Engineer: The target is the PcfJ domain-containing protein from Avibacterium endocarditidis.

Target sequence: MVERSELWHRRLLEEQQRREDEIHQQQLLKSWDGYIPYYKIKEVEFTALTTGKALYEEGQRMRHCIFTYTERCHAGCYLVFSVKYAEKLGKEVKQHYSTLGLYRNKQNQQWQIEQHRGKSNQSVSQYLEYIAKQFCLVLNDSLCVNNQAKMN

Starting minibinder: SAEEEFKKLHREANQLMKRLDRMYEKLKKEKGGEDSEELEKIFEKIYKKLYIKFIIKFIAIFKKNQ

Here is the predicted structure of the unmutated complex.
């Protein structure tokens, strides 16, 4: 009796785990337009993360929860870029990684920076914040030009 | 509002991730400061379970406000 009760409890937990794995897999497979797949400003590189899998891998590497933005990205309301900065320290070059998140402001349709975080959600340097703002202007300028071309 | 619900849930997720990071570093320090494959695997499983739990909550908020 006790062993049968434990078996039935275990089966319930296994069914719950399968449902959670299915949701996880569905999120990994989602994709969206990144608009600019890659861009470089000076020594800073921006790479669009355009799938749930890419967000999951970024979150694992950076120890933050960017994967939870997958639905907003899929809906076209959010964008995420992986940011790589090659800092020169005398003869050495040190690589820094950060994650840039942007949201679409519904009032003016402009992309705006929501967050820019390093590993474990640490803040980034003022230099990286400045360069990310320049990238955001590039993104918005490229979308504005495309809209003007379509309007005749 | 949905935006306030998203912000609250993101804060909770980030706070929990920070606590896990501190716990990981504390356990690593107690073992002599070396990286451990076993410790990494345990925390990777914990992080995955947290992601899934928060993802389900975010999906619910998003669908409620469609």
């Amino acid at each position: 009796m006790v062993e049968r009760s434990e078996l039935w409890h275990r089966r319930l937990l296994e069914e719950q785990q399968r449902r959670e794995d299915e949701i996880h897999q569905q999120q990994l497979l989602k994709s969206w337009d990144g608009y600019i797949p890659y861009y470089k400003i000076k020594e800073v590189e921006f790479t669009a993360l355009t799938t749930g899998k890419a967000l999951y891998e970024e979150g694992q590497r950076m120890r933050h929860c960017i994967f939870t933005y997958t639905e907003r990205c899929h809906a076209g309301c959010y964008l995420v870029f992986s940011v790589k900065y090659a800092e020169k320290l005398g003869k050495e070059v040190k690589q820094h990684y950060s994650t840039l998140g942007l949201y679409r402001n519904k009032q003016n349709q402009q992309w705006q920076i929501e967050q820019h975080r390093g590993k474990s959600n640490q803040s980034v340097s003022q230099y990286l914040e400045y360069i990310a703002k320049q990238f955001c202007l590039v993104l918005n300028d490229s979308l504005c030009v495309n809209n003007q071309a379509k309007m005749n | 509002s949905a935006e306030e619900e998203f912000k609250k849930l993101h804060r909770e997720a980030n706070q929990l991730m920070k606590r896990l990071d501190r716990m990981y570093e504390k356990l690593k320090k107690e073992k002599g400061g070396e990286d451990s494959e076993e410790l990494e695997k345990i925390f990777e499983k914990i992080y995955k379970k947290l992601y899934i739990k928060f993802i389900i909550k975010f999906i619910a908020i998003f669908k409620k406000n469609q």

Analyst: All structures and binding effects discussed here are computed predictions, not measurements.

Engineer: The first round changes the binder's glutamate 25 to tyrosine, in helix 1. What happens?

Analyst: Computed binding stays about level. The model cannot place the binder on the target with confidence before or after the edit, so there are no contacts to compare. The starting design remains the current lead.

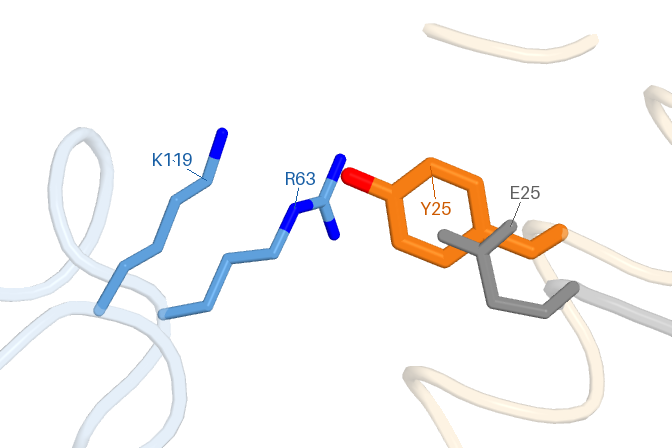
Glutamate 25 to tyrosine near target Arg63 and Lys119, with the old side chain gray, the new one orange and target residues blue. Only one of the repeated predictions is pictured each time, with dashes for its possible hydrogen bonds; the text follows the consensus of the predictions, so the two can differ.

Engineer: What about histidine 10 to aspartate in helix 1, with glutamate 44 to threonine and tyrosine 51 to phenylalanine in helix 2?

Analyst: That design is more likely to bind, by the model, and becomes the current lead. It now has a defined position on the target. Binder Asp10 hydrogen-bonds to target Tyr69, Phe51 rests against target Cys65, and Thr44 grazes target Tyr56 and Gln60. Dropping the hydroxyl at 51 may suit a nonpolar contact, but the three edits share the credit.

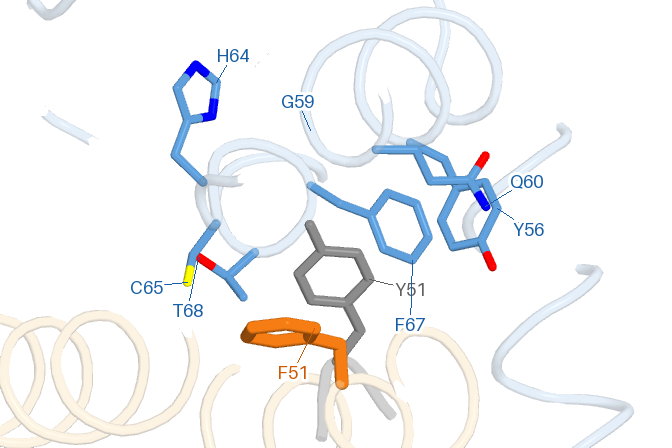
Tyrosine 51 to phenylalanine, with target residues including Tyr56, Cys65 and Phe67.

Engineer: And lysine 45 to arginine, in helix 2?

Analyst: Computed binding goes up, and the edit is kept. Neither side chain holds a lasting contact with the target. Binder Tyr47 gains a hydrogen bond to the backbone of target Tyr56, so the benefit may be indirect.

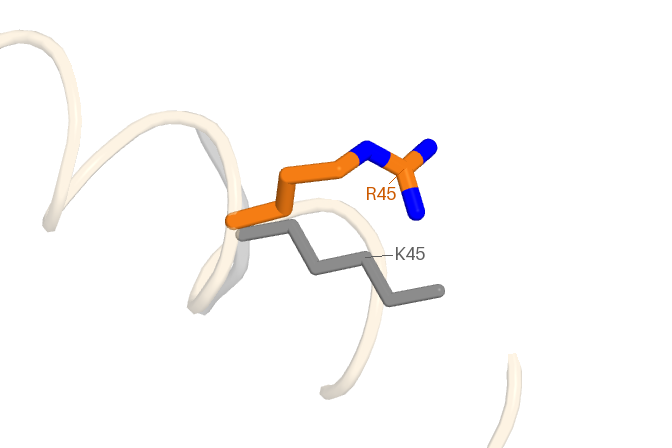
Lysine 45 to arginine, with no target residue near enough to draw.

Engineer: How do glutamate 3 to asparagine and tyrosine 47 to serine fare together?

Analyst: The pair is predicted to bind more weakly and is dropped. Position 3, early in helix 1, engages nothing on the target either way. In helix 2, Tyr47 lies against target Tyr56, Gly59 and Gln60 and hydrogen-bonds to the backbone there. Serine keeps only a hydrogen bond to target Gln60. The lost surface could explain the decline, though the edit at 3 may contribute.

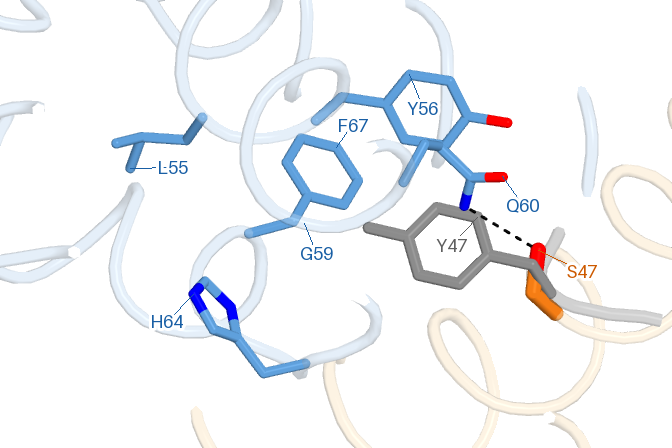
Tyrosine 47 to serine, beside target Tyr56, Gly59 and Gln60.

Engineer: What does lysine 18 to glutamine do, in helix 1?

Analyst: It is predicted to bind more tightly and joins the current lead. Neither residue makes a persistent target contact. Elsewhere, binder Tyr47 picks up target Phe67, while Asp10 loses its bond to target Tyr69 and Ile55 leaves target Thr68. These exchanges don't clearly explain the gain.

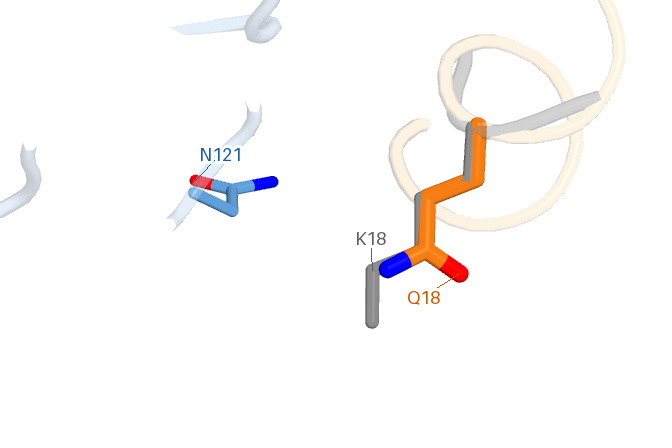
Lysine 18 to glutamine, shown with target Asn121.

Engineer: And phenylalanine 54 to tyrosine, in helix 2?

Analyst: Computed binding goes down sharply, so phenylalanine stays. The old ring brushes target Phe67, and the new one brushes target Thr68. Some contacts form elsewhere, but binder Phe43 leaves target Arg63, and binder Thr44 and Tyr47 lose hydrogen bonds to target Gln60 and Tyr56. The added hydroxyl may disturb how the helix sits.

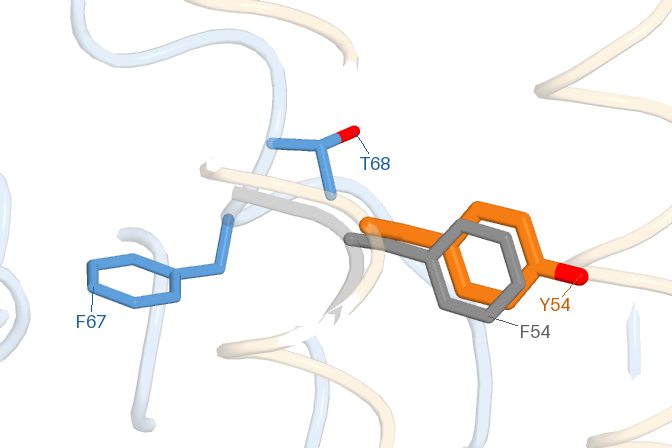
Phenylalanine 54 to tyrosine, with target Phe67 and Thr68.

Engineer: What comes of asparagine 14 to glutamine and methionine 17 to leucine in helix 1, plus lysine 48 to isoleucine in helix 2?

Analyst: By the model, this design is far less likely to bind, and none of it carries forward. Asn14 hydrogen-bonds to target Asn121, whereas the longer glutamine bonds to the backbone of target Arg63 and Cys65. Positions 17 and 48 keep their partners, but the binder moves, and its Asp21 loses target Arg63 and Ser120. This round alone cannot assign the blame.

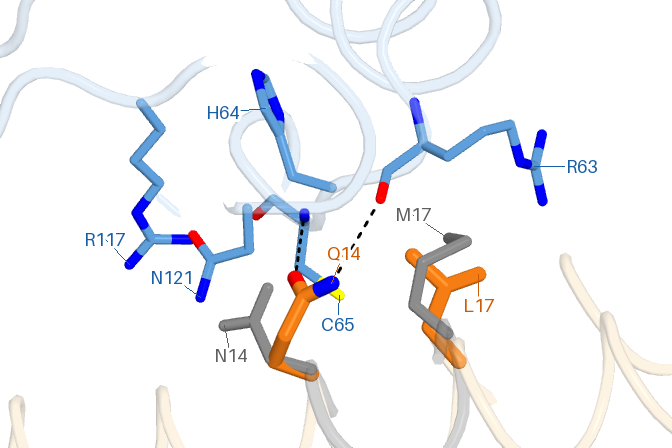
Asparagine 14 to glutamine and methionine 17 to leucine, with target Arg63, His64, Cys65 and Asn121.

Engineer: What about lysine 48 to isoleucine alone?

Analyst: It is predicted to bind much more weakly, so lysine stays. Both residues lie against target His24, yet the binder again settles differently, losing hydrogen bonds from its Asp21 to target Ser120 and from its Thr44 to target Gln60. With the target's own Asp21 nearby, a flexible, positive side chain plausibly fits better than a branched, nonpolar one.

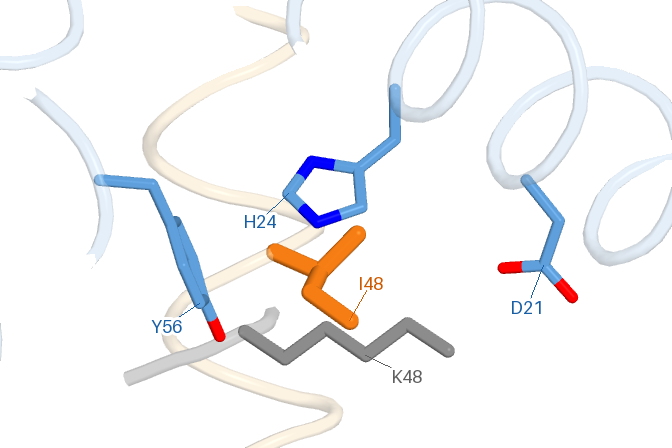
Lysine 48 to isoleucine, with target Asp21, His24 and Tyr56.

Engineer: How does tyrosine 24 to tryptophan do, in helix 1?

Analyst: Computed binding falls steeply, and the edit is discarded. Either ring leans on target Arg63. Despite some new contacts, binder Tyr47 loses its bond to target Tyr56 and its contact with target Phe67, and Phe51 leaves target His24. Perhaps the larger ring displaces the neighbouring helix.

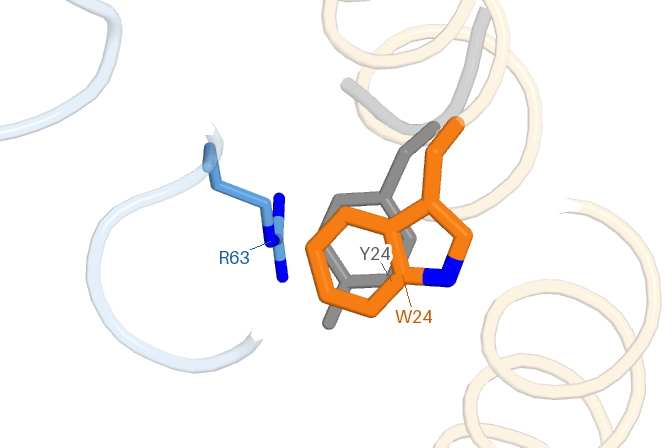
Tyrosine 24 to tryptophan, beside target Arg63.

Engineer: And methionine 17 to leucine by itself?

Analyst: The model makes it much less likely to bind, so methionine remains. Met17 spans target Arg63, His64 and Cys65, while leucine here misses the arginine. Binder Phe43 loses that arginine too, and hydrogen bonds from binder Thr44 and Tyr47 break. A long, unbranched chain probably follows this stretch of the target more easily.

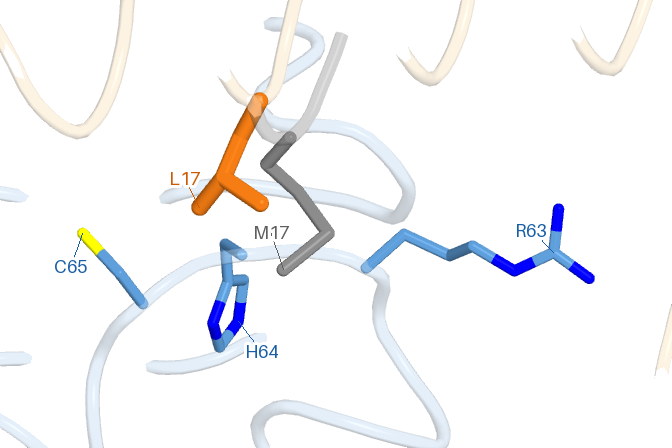
Methionine 17 to leucine, with target Arg63, His64 and Cys65.

Engineer: What happens with aspartate 10 to asparagine?

Analyst: Computed binding goes down a long way, and aspartate is retained. In the current lead Asp10 only skims target Thr68 and Tyr69, yet with asparagine the model can no longer place the binder reliably. The two are similar in size, which suggests that the negative charge matters more than those light contacts reveal.

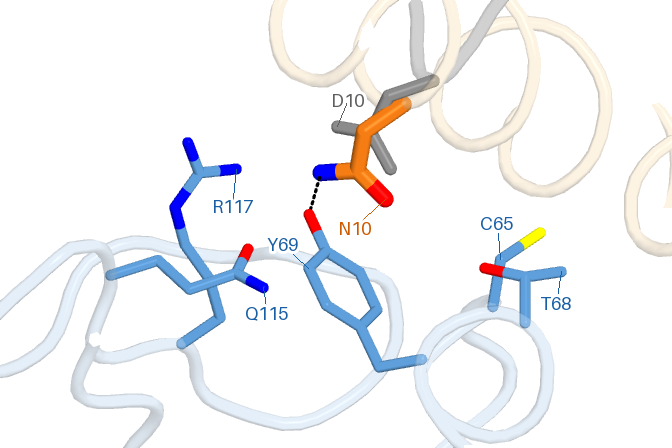
Aspartate 10 to asparagine, with target residues including Thr68, Tyr69 and Arg117.

Engineer: And tyrosine 47 to valine?

Analyst: Predicted binding is essentially unchanged, so the current lead stands. Valine touches only target Gln60, giving up the ring's wider contacts and its bonds to the target backbone. Meanwhile binder Lys48 reaches target Tyr56, and Asp10 regains its bond to target Tyr69, which may compensate. The ring appears dispensable, so its loss alone is unlikely to explain the serine round.

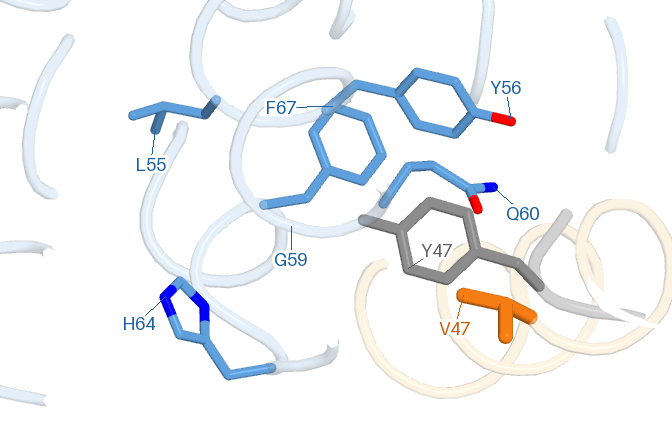
Tyrosine 47 to valine, with target Tyr56, Gly59, Gln60 and Phe67.

Engineer: What about lysine 48 to methionine, phenylalanine 51 to leucine and isoleucine 56 to leucine, all in helix 2?

Analyst: The combination is predicted to bind far more weakly and is set aside. Position 48 still meets target His24, and 56 still meets target Ile23. Leu51 keeps target Tyr56 and Phe67 and adds Cys65, but loses the ring's reach to target His24 and Gln27. The missing ring or the lost charge at 48 could be responsible, though no edit is isolated.

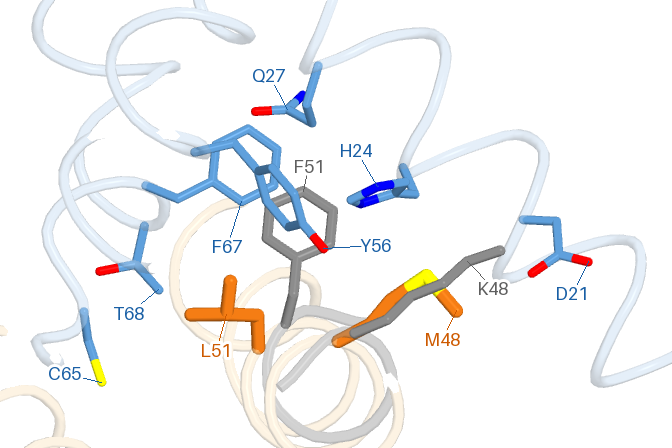
Phenylalanine 51 to leucine and lysine 48 to methionine, with target His24, Gln27, Tyr56 and Phe67.

Engineer: How about tyrosine 47 to threonine with lysine 49 to arginine, in the same helix?

Analyst: Computed binding holds about steady, and the current lead is unchanged. Thr47 keeps just a hydrogen bond to target Gln60. Arg49 forms salt bridges with target Glu20 and Asp21, where lysine has no stable partner. Binder Asp21 loses contact with target Arg63, and Lys48 trades target His24 for Tyr56, so gains and losses may cancel.

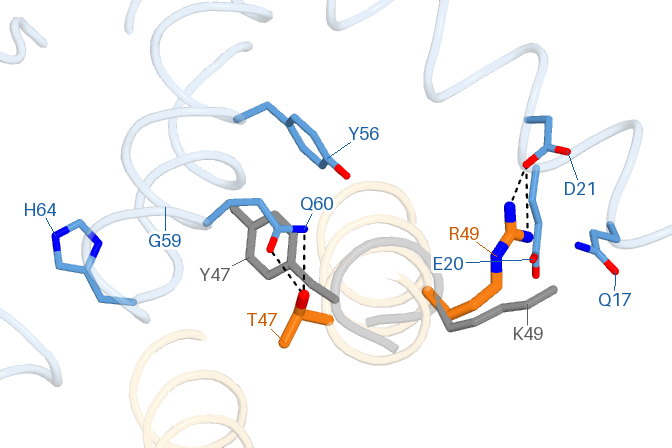
Tyrosine 47 to threonine and lysine 49 to arginine, with target Glu20, Asp21, Tyr56 and Gln60.

Engineer: And tyrosine 47 to threonine with phenylalanine 58 to isoleucine?

Analyst: This pair is predicted to bind more tightly, and both edits enter the current lead. Thr47 again bonds to target Gln60. Farther along helix 2, Ile58 sits against target Glu71, whereas phenylalanine meets target Thr68. Although a few contacts go, binder Asp10 gains a hydrogen bond to target Tyr69 and a salt bridge with target Arg72. The previous round hints that Ile58 matters, but it is not tested alone.

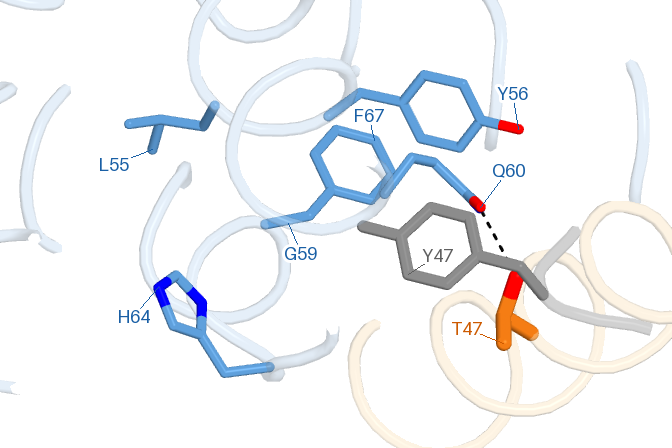
Tyrosine 47 to threonine, with target Tyr56, Gly59, Gln60 and Phe67.

Engineer: What does methionine 17 to leucine do in this background?

Analyst: Computed binding goes down, less severely than before, and methionine stays. Leucine again holds target His64 and Cys65 without reaching Arg63, and binder Lys48 loses a salt bridge with target Asp21. The repeat supports a preference for methionine's shape.

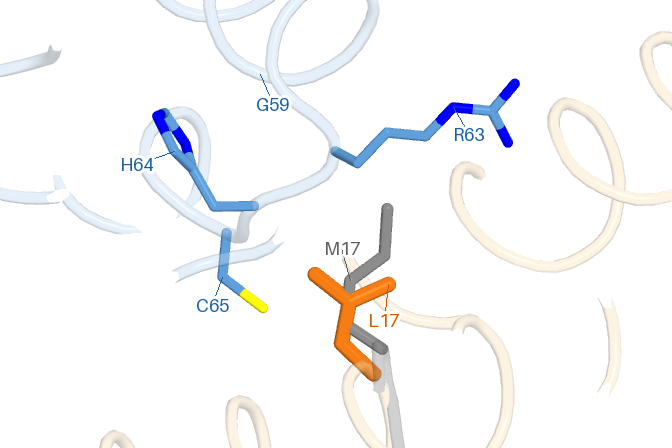
Methionine 17 to leucine, with target Gly59, Arg63, His64 and Cys65.

Engineer: And asparagine 14 to glutamine with threonine 44 to glutamate?

Analyst: The design is about as likely to bind, by the model, so neither edit is adopted. Gln14 keeps the hydrogen bond to target Asn121 and lies more fully against it. Glu44 bonds to target Tyr56 and rests on target Gln60, both of which threonine only grazes. The extra contacts bring no clear benefit.

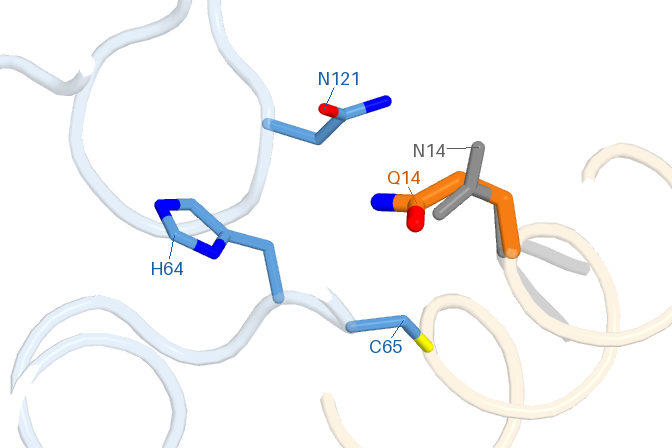
Asparagine 14 to glutamine, with target His64, Cys65 and Asn121.

Engineer: Which design is best overall?

Analyst: The one from round 15, which the model finds far more likely to bind than the start and places with confidence. It carries Asp10, Gln18, Thr44, Arg45, Thr47, Phe51 and Ile58.

Final sequence: SAEEEFKKLDREANQLMQRLDRMYEKLKKEKGGEDSEELEKIFTRITKKLFIKFIIKIIAIFKKNQ

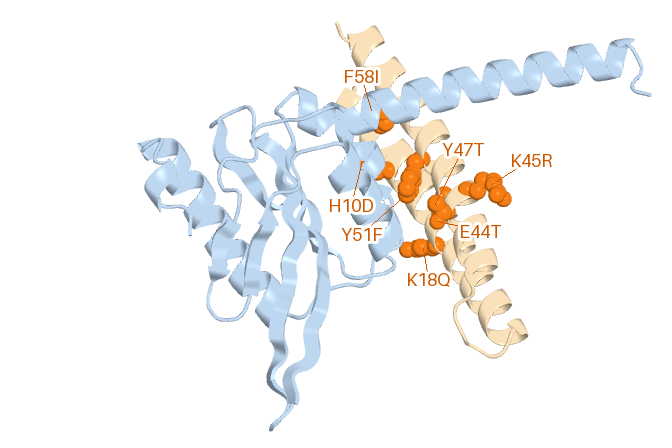
The final complex, with the target pale blue, the binder pale orange and side chains that differ from the start as orange spheres.

Engineer: So what does this target want from a binder?

Analyst: The predictions favor two helices combining nonpolar contacts with well-placed charges. On helix 1, they favor a negative aspartate at 10, facing target Tyr69 and Arg72, and a flexible methionine at 17 across target Arg63 to Cys65. An amide at 14 bonds to target Asn121, while binder Asp21, Tyr24 and Glu25 surround target Arg63, joined by Phe43 from helix 2.

On helix 2, Phe51 sits among target Tyr56, Gln60, Cys65, Phe67 and Thr68. Lysines at 48 and 49 pair with target Asp21 and Glu20. Isoleucines at 52, 55, 56, 58 and 59, with binder Phe62, extend the contact along the target's helices. Position 47 is more forgiving, accepting tyrosine, valine or threonine in the backgrounds tried.

The predictions disfavor asparagine at 10, leucine at 17, tryptophan at 24, isoleucine at 48 and tyrosine at 54. Several look like conservative swaps, but each lowers computed binding on its own, often while disturbing contacts well away from the edit.